Side-chain replacements in a minibinder against YbgC

The target was the acyl-CoA thioester hydrolase YbgC from Nitrospirota.

Target sequence: MEVKIYYEDTDCGGVVYYANYLRYFERARTQYLEERGLSVAALMNEGTVFVVVHAEVEYRSPARYGDTLAIDTVVTDMSAASFTFAHVVKEKNSGRVIVEGSARLAATDGNGKVKRLDKAVVAALESGAPRSR

Starting binder sequence: SYELGIRYRLDGVPEPLEQSGRDARAVFRRIRRQLEEQAPLYTERERRALEAAIDYMEARAGPPPSPEDWEELRRLDEQR

Computed backbone of the complex, before any changes:
């Protein structure tokens, strides 16, 4: 996923707000699922809501007005009711690492009660997971 | 771990902002207190930006799982 940085993404000094990276991660997770045939809106209407139960962010270097960010998103872990995304944000032209993040999400029924991942969700997450031997 | 966990680290600052627990309100309260205590490690801009990131995460967290829900998550993960 690519994000072009506009003035609205930045403070008065032209530096991207830290909170915006969290917004970009949320969009990247949604796009990851949609590219694999899942509608997050349809899951919500069917009573599946994903909640963040663990988040880590390492702010390595600032991004600035005029930068284009490349956000790489992968699944690094999966269980019966939860899964973990890892995100790496780089400046597109230089490859400079801006931010690294991860989020573990649990499936819930919209009332906060944990439930198993649907088979369609597992299939979509597995299609993007690193697979070796 | 089967609790809410949050960790933010800035490059060049060795001590991260890091808190965890099953009570999300307490986690967010403690991480803000930690930011205040570690304030000399940050510029004013960095401190405000971290505070905004904490605010965003709290706004997006929604109702945290109950202790029973955390136990159910652990139980489901132990099932194959």
């Amino acid at each position: 996923m690519e994000v072009k940085i506009y003035y609205e993404d930045t403070d008065c000094g032209g530096v991207v707000y830290y909170a915006n990276y969290l917004r970009y991660f949320e969009r990247a997770r949604t796009q990851y699922l949609e590219e694999r045939g899942l509608s997050v809106a349809a899951l919500m209407n069917e009573g599946t809501v994903f909640v963040v139960v663990h988040a880590e962010v390492e702010y390595r270097s600032p991004a600035r007005y005029g930068d284009t960010l490349a956000i790489d998103t992968v699944v690094t872990d999966m269980s019966a009711a939860s899964f973990t995304f890892a995100h790496v944000v780089k400046e597109k032209n230089s490859g400079r690492v801006i931010v690294e993040g991860s989020a573990r999400l649990a499936a819930t029924d919209g009332n906060g009660k944990v439930k198993r991942l649907d088979k369609a969700v597992v299939a979509a997450l597995e299609s993007g997971a690193p697979r070796s031997r | 771990s089967y609790e809410l966990g949050i960790r933010y680290r800035l490059d060049g600052v060795p001590e991260p902002l890091e808190q965890s627990g099953r009570d999300a309100r307490a986690v967010f309260r403690r991480i803000r207190r930690q930011l205040e205590e570690q304030a000399p490690l940050y510029t004013e801009r960095e401190r405000r930006a971290l505070e905004a990131a904490i605010d965003y995460m709290e706004a997006r967290a929604g109702p945290p799982p109950s202790p029973e829900d955390w136990e159910e998550l652990r139980r489901l993960d132990e099932q194959r």

All the structures and binding outcomes described here were computed, and none was measured.

Round 1 tried E46D in the binder's second helix, where the glutamate only grazed target Y18. By the model's reckoning, the variant bound about as well as the starting sequence, which remained the working design. The aspartate lay against target Y18 and hydrogen-bonded to it. That bond may have earned little because both polar groups had to give up water to form it.

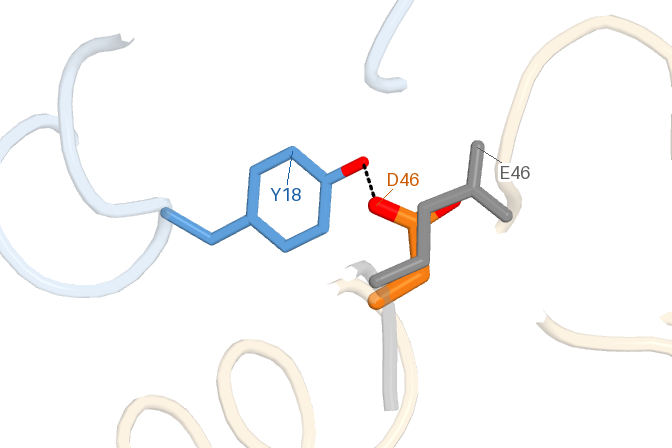
E46D beside target Y18, with the old side chain in gray, the new one in orange and the target in blue. Throughout, dashed lines are the polar contacts of just the one model drawn; the text counts only contacts that most of the models share.

Round 2 tried D69E in the third helix, where the aspartate had faint contact with target G112, K113 and V114. The predicted effect on binding was essentially nil, and D69 stayed. The longer glutamate reached target K113 and hydrogen-bonded to the backbone of target V114, but the cost of ordering a more flexible side chain may have offset this.

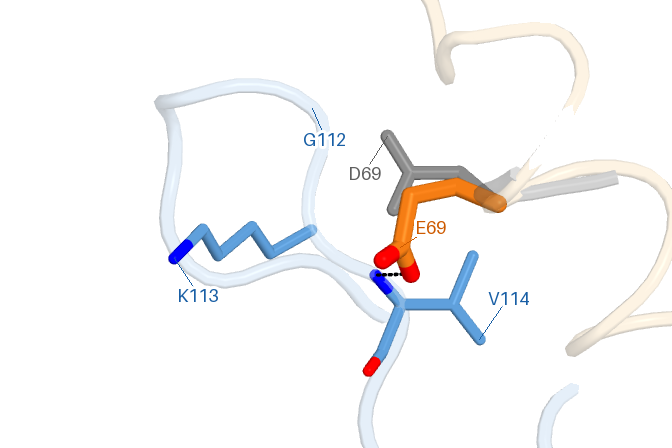
D69E with target G112, K113 and V114.

Round 3 tried R9L in the binder's strand. The arginine made backbone hydrogen bonds with target V57 and Y59 and rested against target E58. Compared with the working design, the variant's modelled binding was judged far worse, and it was dropped. It had no reliable binding position, so there were no new contacts to interpret. Leucine can make the same backbone bonds, which suggests that the loss of a positive side chain beside the target's glutamate mattered.

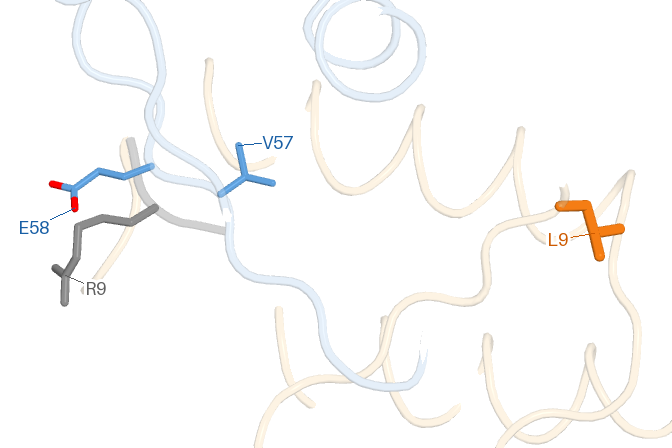
R9L overlaid on the earlier design's pose, with target V57 and E58.

Round 4 tried L10W, at a strand leucine that touched target Y18 and Y59. The variant's computed binding was weaker than that of the working design, so L10 stayed. Tryptophan touched the same tyrosines, while binder L50 lost contact with target Y18 and binder Y2 picked up target R104. The large ring probably disturbed the fit around Y18.

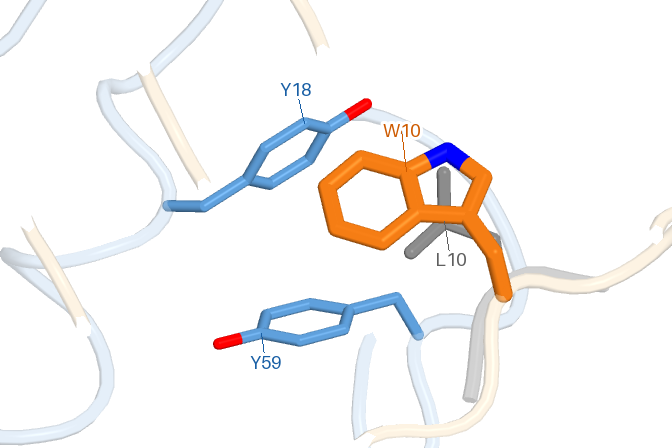
L10W with target Y18 and Y59.

Round 5 tried L4M near the start of the strand, where leucine sat against target V53. Predicted affinity declined sharply, and the replacement was discarded. The model could not place this variant on the target with any certainty. Methionine is also hydrophobic, so leucine's branched, less flexible shape may have mattered, although the original contact hardly explains so large a loss.

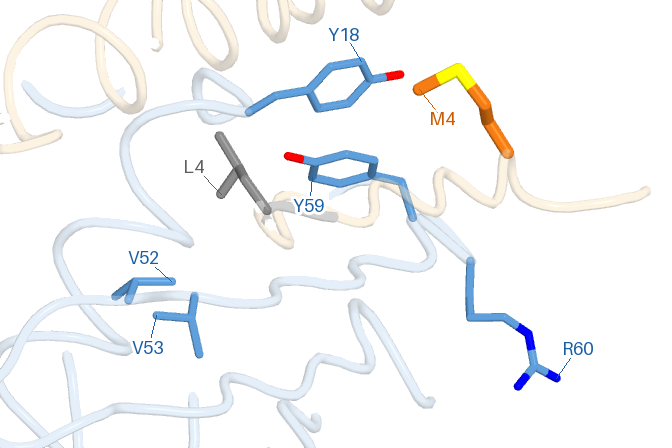
L4M overlaid on the earlier design's pose, with target residues including V52 and V53.

Round 6 tried A52F in the second helix, where alanine just brushed target A19. Honestly, the mutant looked like a step backward in the prediction, and it was not kept. The phenylalanine did find a new contact, with target Y17. Possibly, accommodating a rigid ring at the edge of the interface cost more than that contact returned.

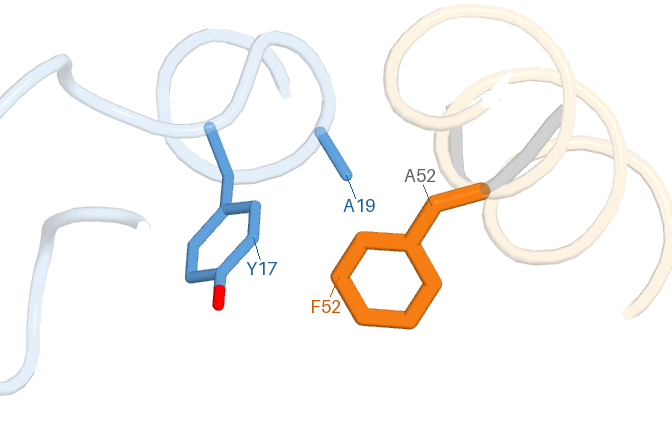
A52F with target Y17 and A19.

Round 7 tried D77L in the third helix. The aspartate touched and hydrogen-bonded to target S79 and formed a salt bridge with target R104. The model rated the variant a far weaker binder than the working design, which kept D77. No trustworthy complex emerged. Leucine's side chain offers neither a charge nor a hydrogen-bond acceptor, so it likely suited this polar patch poorly.

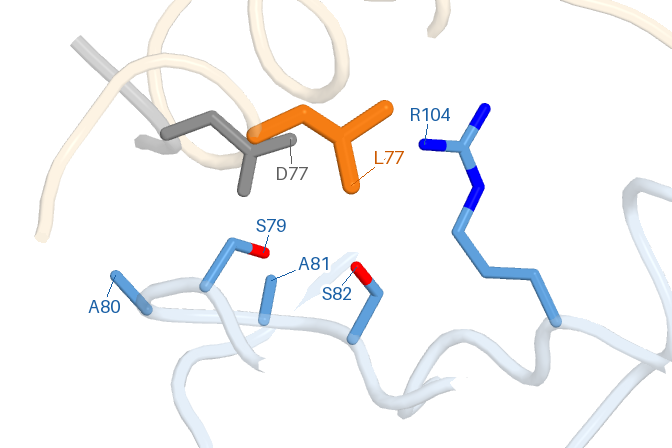
D77L with target S79, A80, A81, S82 and R104.

Round 8 tried R9D, again replacing the arginine that lay against target E58 and paired with the backbone of target V57 and Y59. The computed effect on binding was strongly unfavorable, so R9 stayed. The bound arrangement was uncertain. Aspartate could have repelled target E58, and it is a poor strand former. Since leucine also fared badly, the simplest reading is that arginine itself contributed something useful.

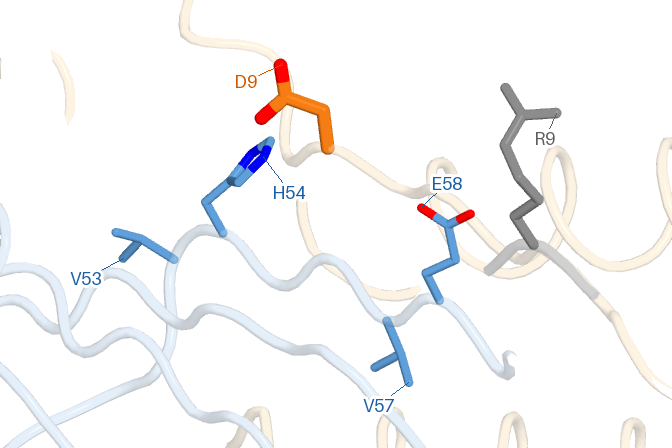
R9D overlaid on the earlier design's pose, with target V53, H54, V57 and E58.

Round 9 tried A53K in the second helix, where alanine nestled against target Y18. Set against the working design, the variant was predicted to bind far worse and was left behind. The model found no convincing way to seat it. The target is largely aromatic and aliphatic here, and a long, charged lysine would probably have been costly to bury.

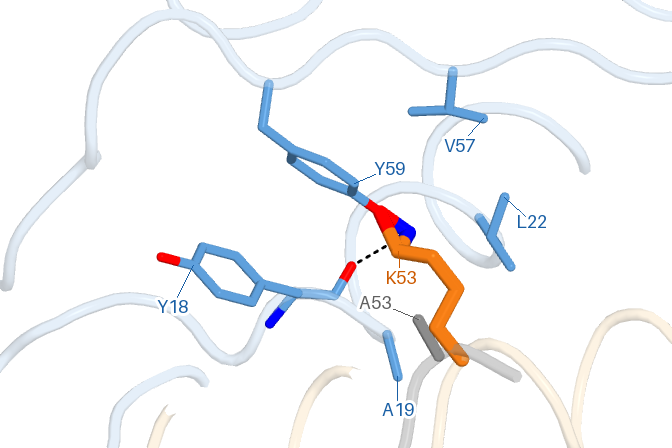
A53K with target Y18, A19, L22, V57 and Y59.

Round 10 tried R7I in the strand. This arginine made backbone hydrogen bonds with target A55 and V57 and leaned on target E56. The variant's modelled binding was much weaker than that of the working design, so R7 stayed. Its placement was too doubtful to read contacts from. A short hydrophobic side chain was presumably a poor substitute for a long positive one over this acidic stretch of the target.

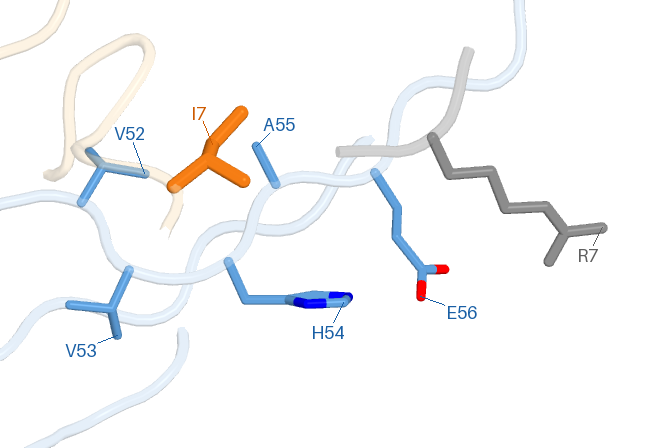
R7I overlaid on the earlier design's pose, with target V52 through E56.

Round 11 tried A53V, at the binder alanine facing target Y18. Predicted affinity improved, and the variant became the working design. Valine kept the contact with target Y18 and added target A19, although binder M57 lost touch with target L22. Taken with the lysine result, this suggests there was room for a little more bulk, provided it was compact and nonpolar.

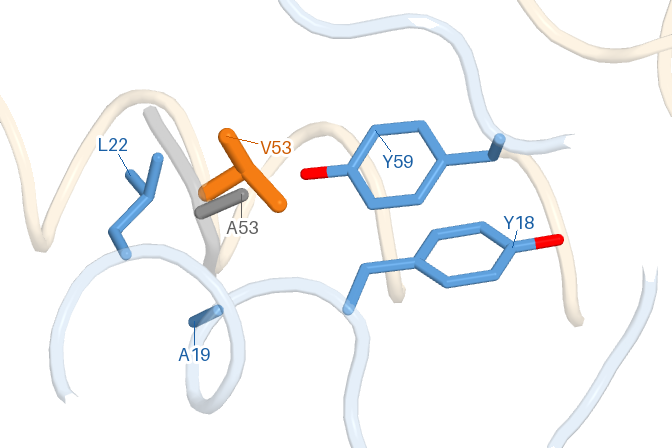
A53V with target Y18, A19, L22 and Y59.

Round 12 tried S1E at the binder's N-terminus, where the serine's backbone hydrogen-bonded to target R104. Frankly, the modelled mutant looked like a setback, and S1 stayed. Glutamate might seem a natural partner for that arginine, but it made no consistent contact with the target. The likely cost was losing the backbone bond without getting a salt bridge in exchange.

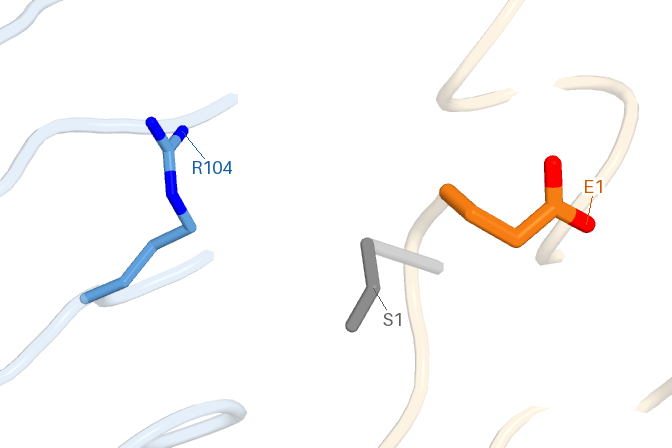
S1E with target R104.

Round 13 tried R7F. In the working design, binder R7 now formed a salt bridge with target E58, besides touching target E56 and pairing with the backbone of target A55 and V57. By the model's estimate, the variant was a weaker binder, and it was set aside. Phenylalanine preserved the backbone bonds and touched both glutamates, but could not form the salt bridge. Elsewhere, binder R80 gained a salt bridge with target D77 and a hydrogen bond to the backbone of target M78, while binder D77 lost its bond to the backbone of target A80. As with isoleucine, the missing positive charge was a plausible cause.

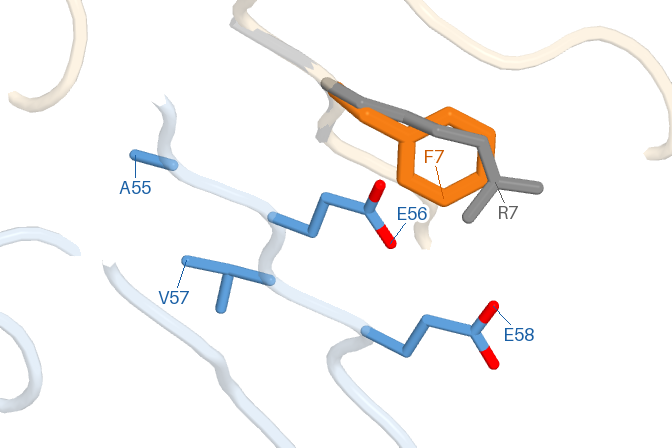
R7F with target A55, E56, V57 and E58.

Round 14 tried Y8I, at the strand tyrosine that rested on target V57. The predicted effect on binding was favorable, and Y8I joined A53V in the working design. Isoleucine touched target V57 and Y59. Binder V53 also reached target Y59, and binder M57 regained target L22 while letting go of target V52. Side chains alternate sides along a strand, so position 8 met nonpolar residues while its neighbors met glutamates. A smaller, strand-favoring isoleucine probably let that nonpolar face settle more snugly.

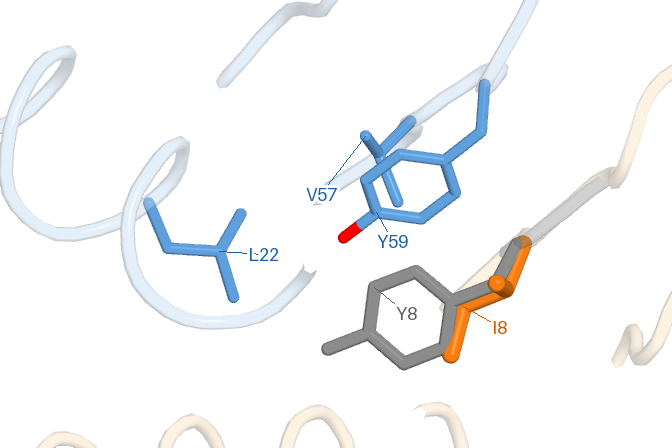
Y8I with target L22, V57 and Y59.

Round 15 tried P65L in the loop between the second and third helices, where proline had no lasting contact with the target. Weighed against the working design, the variant's computed binding was judged better, and the replacement was carried forward. Leucine lay against target V51, V53 and V114. Binder A61 gained a backbone hydrogen bond with target V52, and binder D69 now touched target V114 and bonded to its backbone. Contacts lapsed between binder I8 and target Y59 and between binder L76 and target A81. Covering the valine patch likely drove the gain, perhaps helped by a loop less constrained by proline.

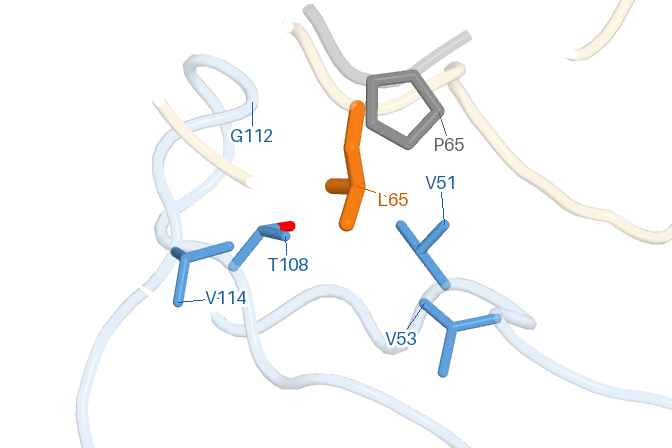
P65L with target V51, V53, T108, G112 and V114.

Round 16 tried A52L, at the helix alanine that skimmed target A19. The variant's predicted binding was about on par with that of the working design, so A52 stayed. Leucine also made only glancing contact with target A19. Along with the phenylalanine result, this suggests that extra bulk had little to offer here.

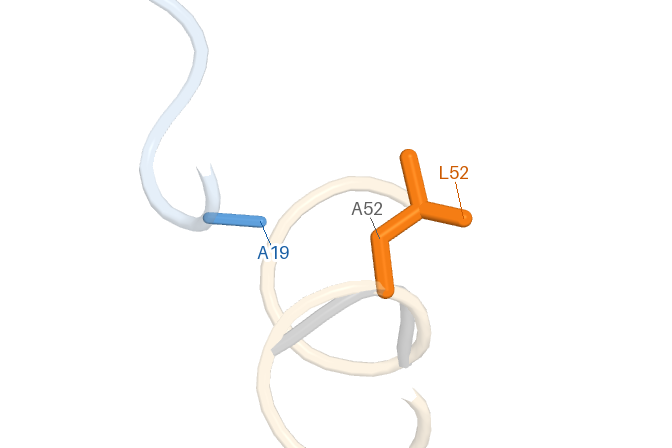
A52L with target A19.

The best design overall carried A53V, Y8I and P65L. It was predicted to bind far better than the starting design, and its interface was modelled with confidence.

Final binder sequence: SYELGIRIRLDGVPEPLEQSGRDARAVFRRIRRQLEEQAPLYTERERRALEAVIDYMEARAGPPLSPEDWEELRRLDEQR

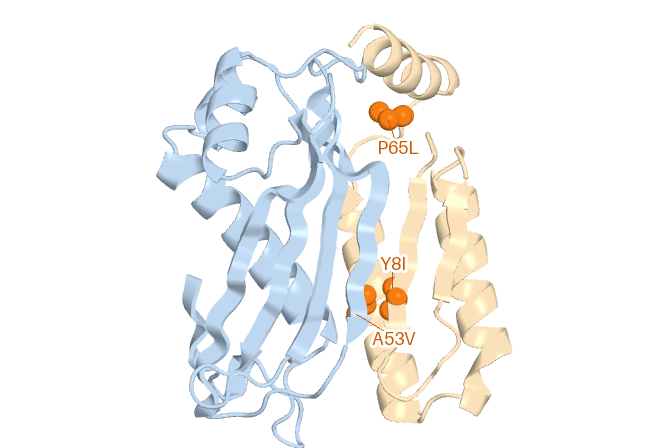
The whole final complex, with the target in pale blue, the binder in pale orange and the side chains changed by A53V, Y8I and P65L as orange spheres.

For this target, the predictions favored a binder strand that paired with the backbone of target V53, A55, V57 and Y59 through binder positions 5, 7, 9 and 11. On the side facing target E56 and E58, they favored arginine at binder positions 7 and 9. The nonpolar contacts did best with branched aliphatic side chains: binder L4 against target V53, I8 against target V57, and L10 against target Y18 and Y59.

Around that strand, the predictions favored a compact hydrophobic residue such as valine at binder position 53, against target Y18, A19 and Y59, and leucine at position 65, over target V51, V53 and V114. They also favored keeping aspartate at binder position 77, which in the final model hydrogen-bonded to target S79 and the backbone of target A80. Binder Y56 and R60 engaged target E26, and binder W70 and L73 added nonpolar contacts, but those positions were never varied.

The predictions argued against replacing the strand arginines with hydrophobic or acidic residues, putting lysine at binder position 53, or making position 77 nonpolar. They also disfavored methionine at position 4, glutamate at position 1, and the aromatic rings seen at positions 8, 10 and 52. Extra hydrogen bonds from positions 46 and 69 brought no clear predicted benefit, whereas each modelled gain came from fitting a moderately sized aliphatic side chain to a nonpolar part of the target.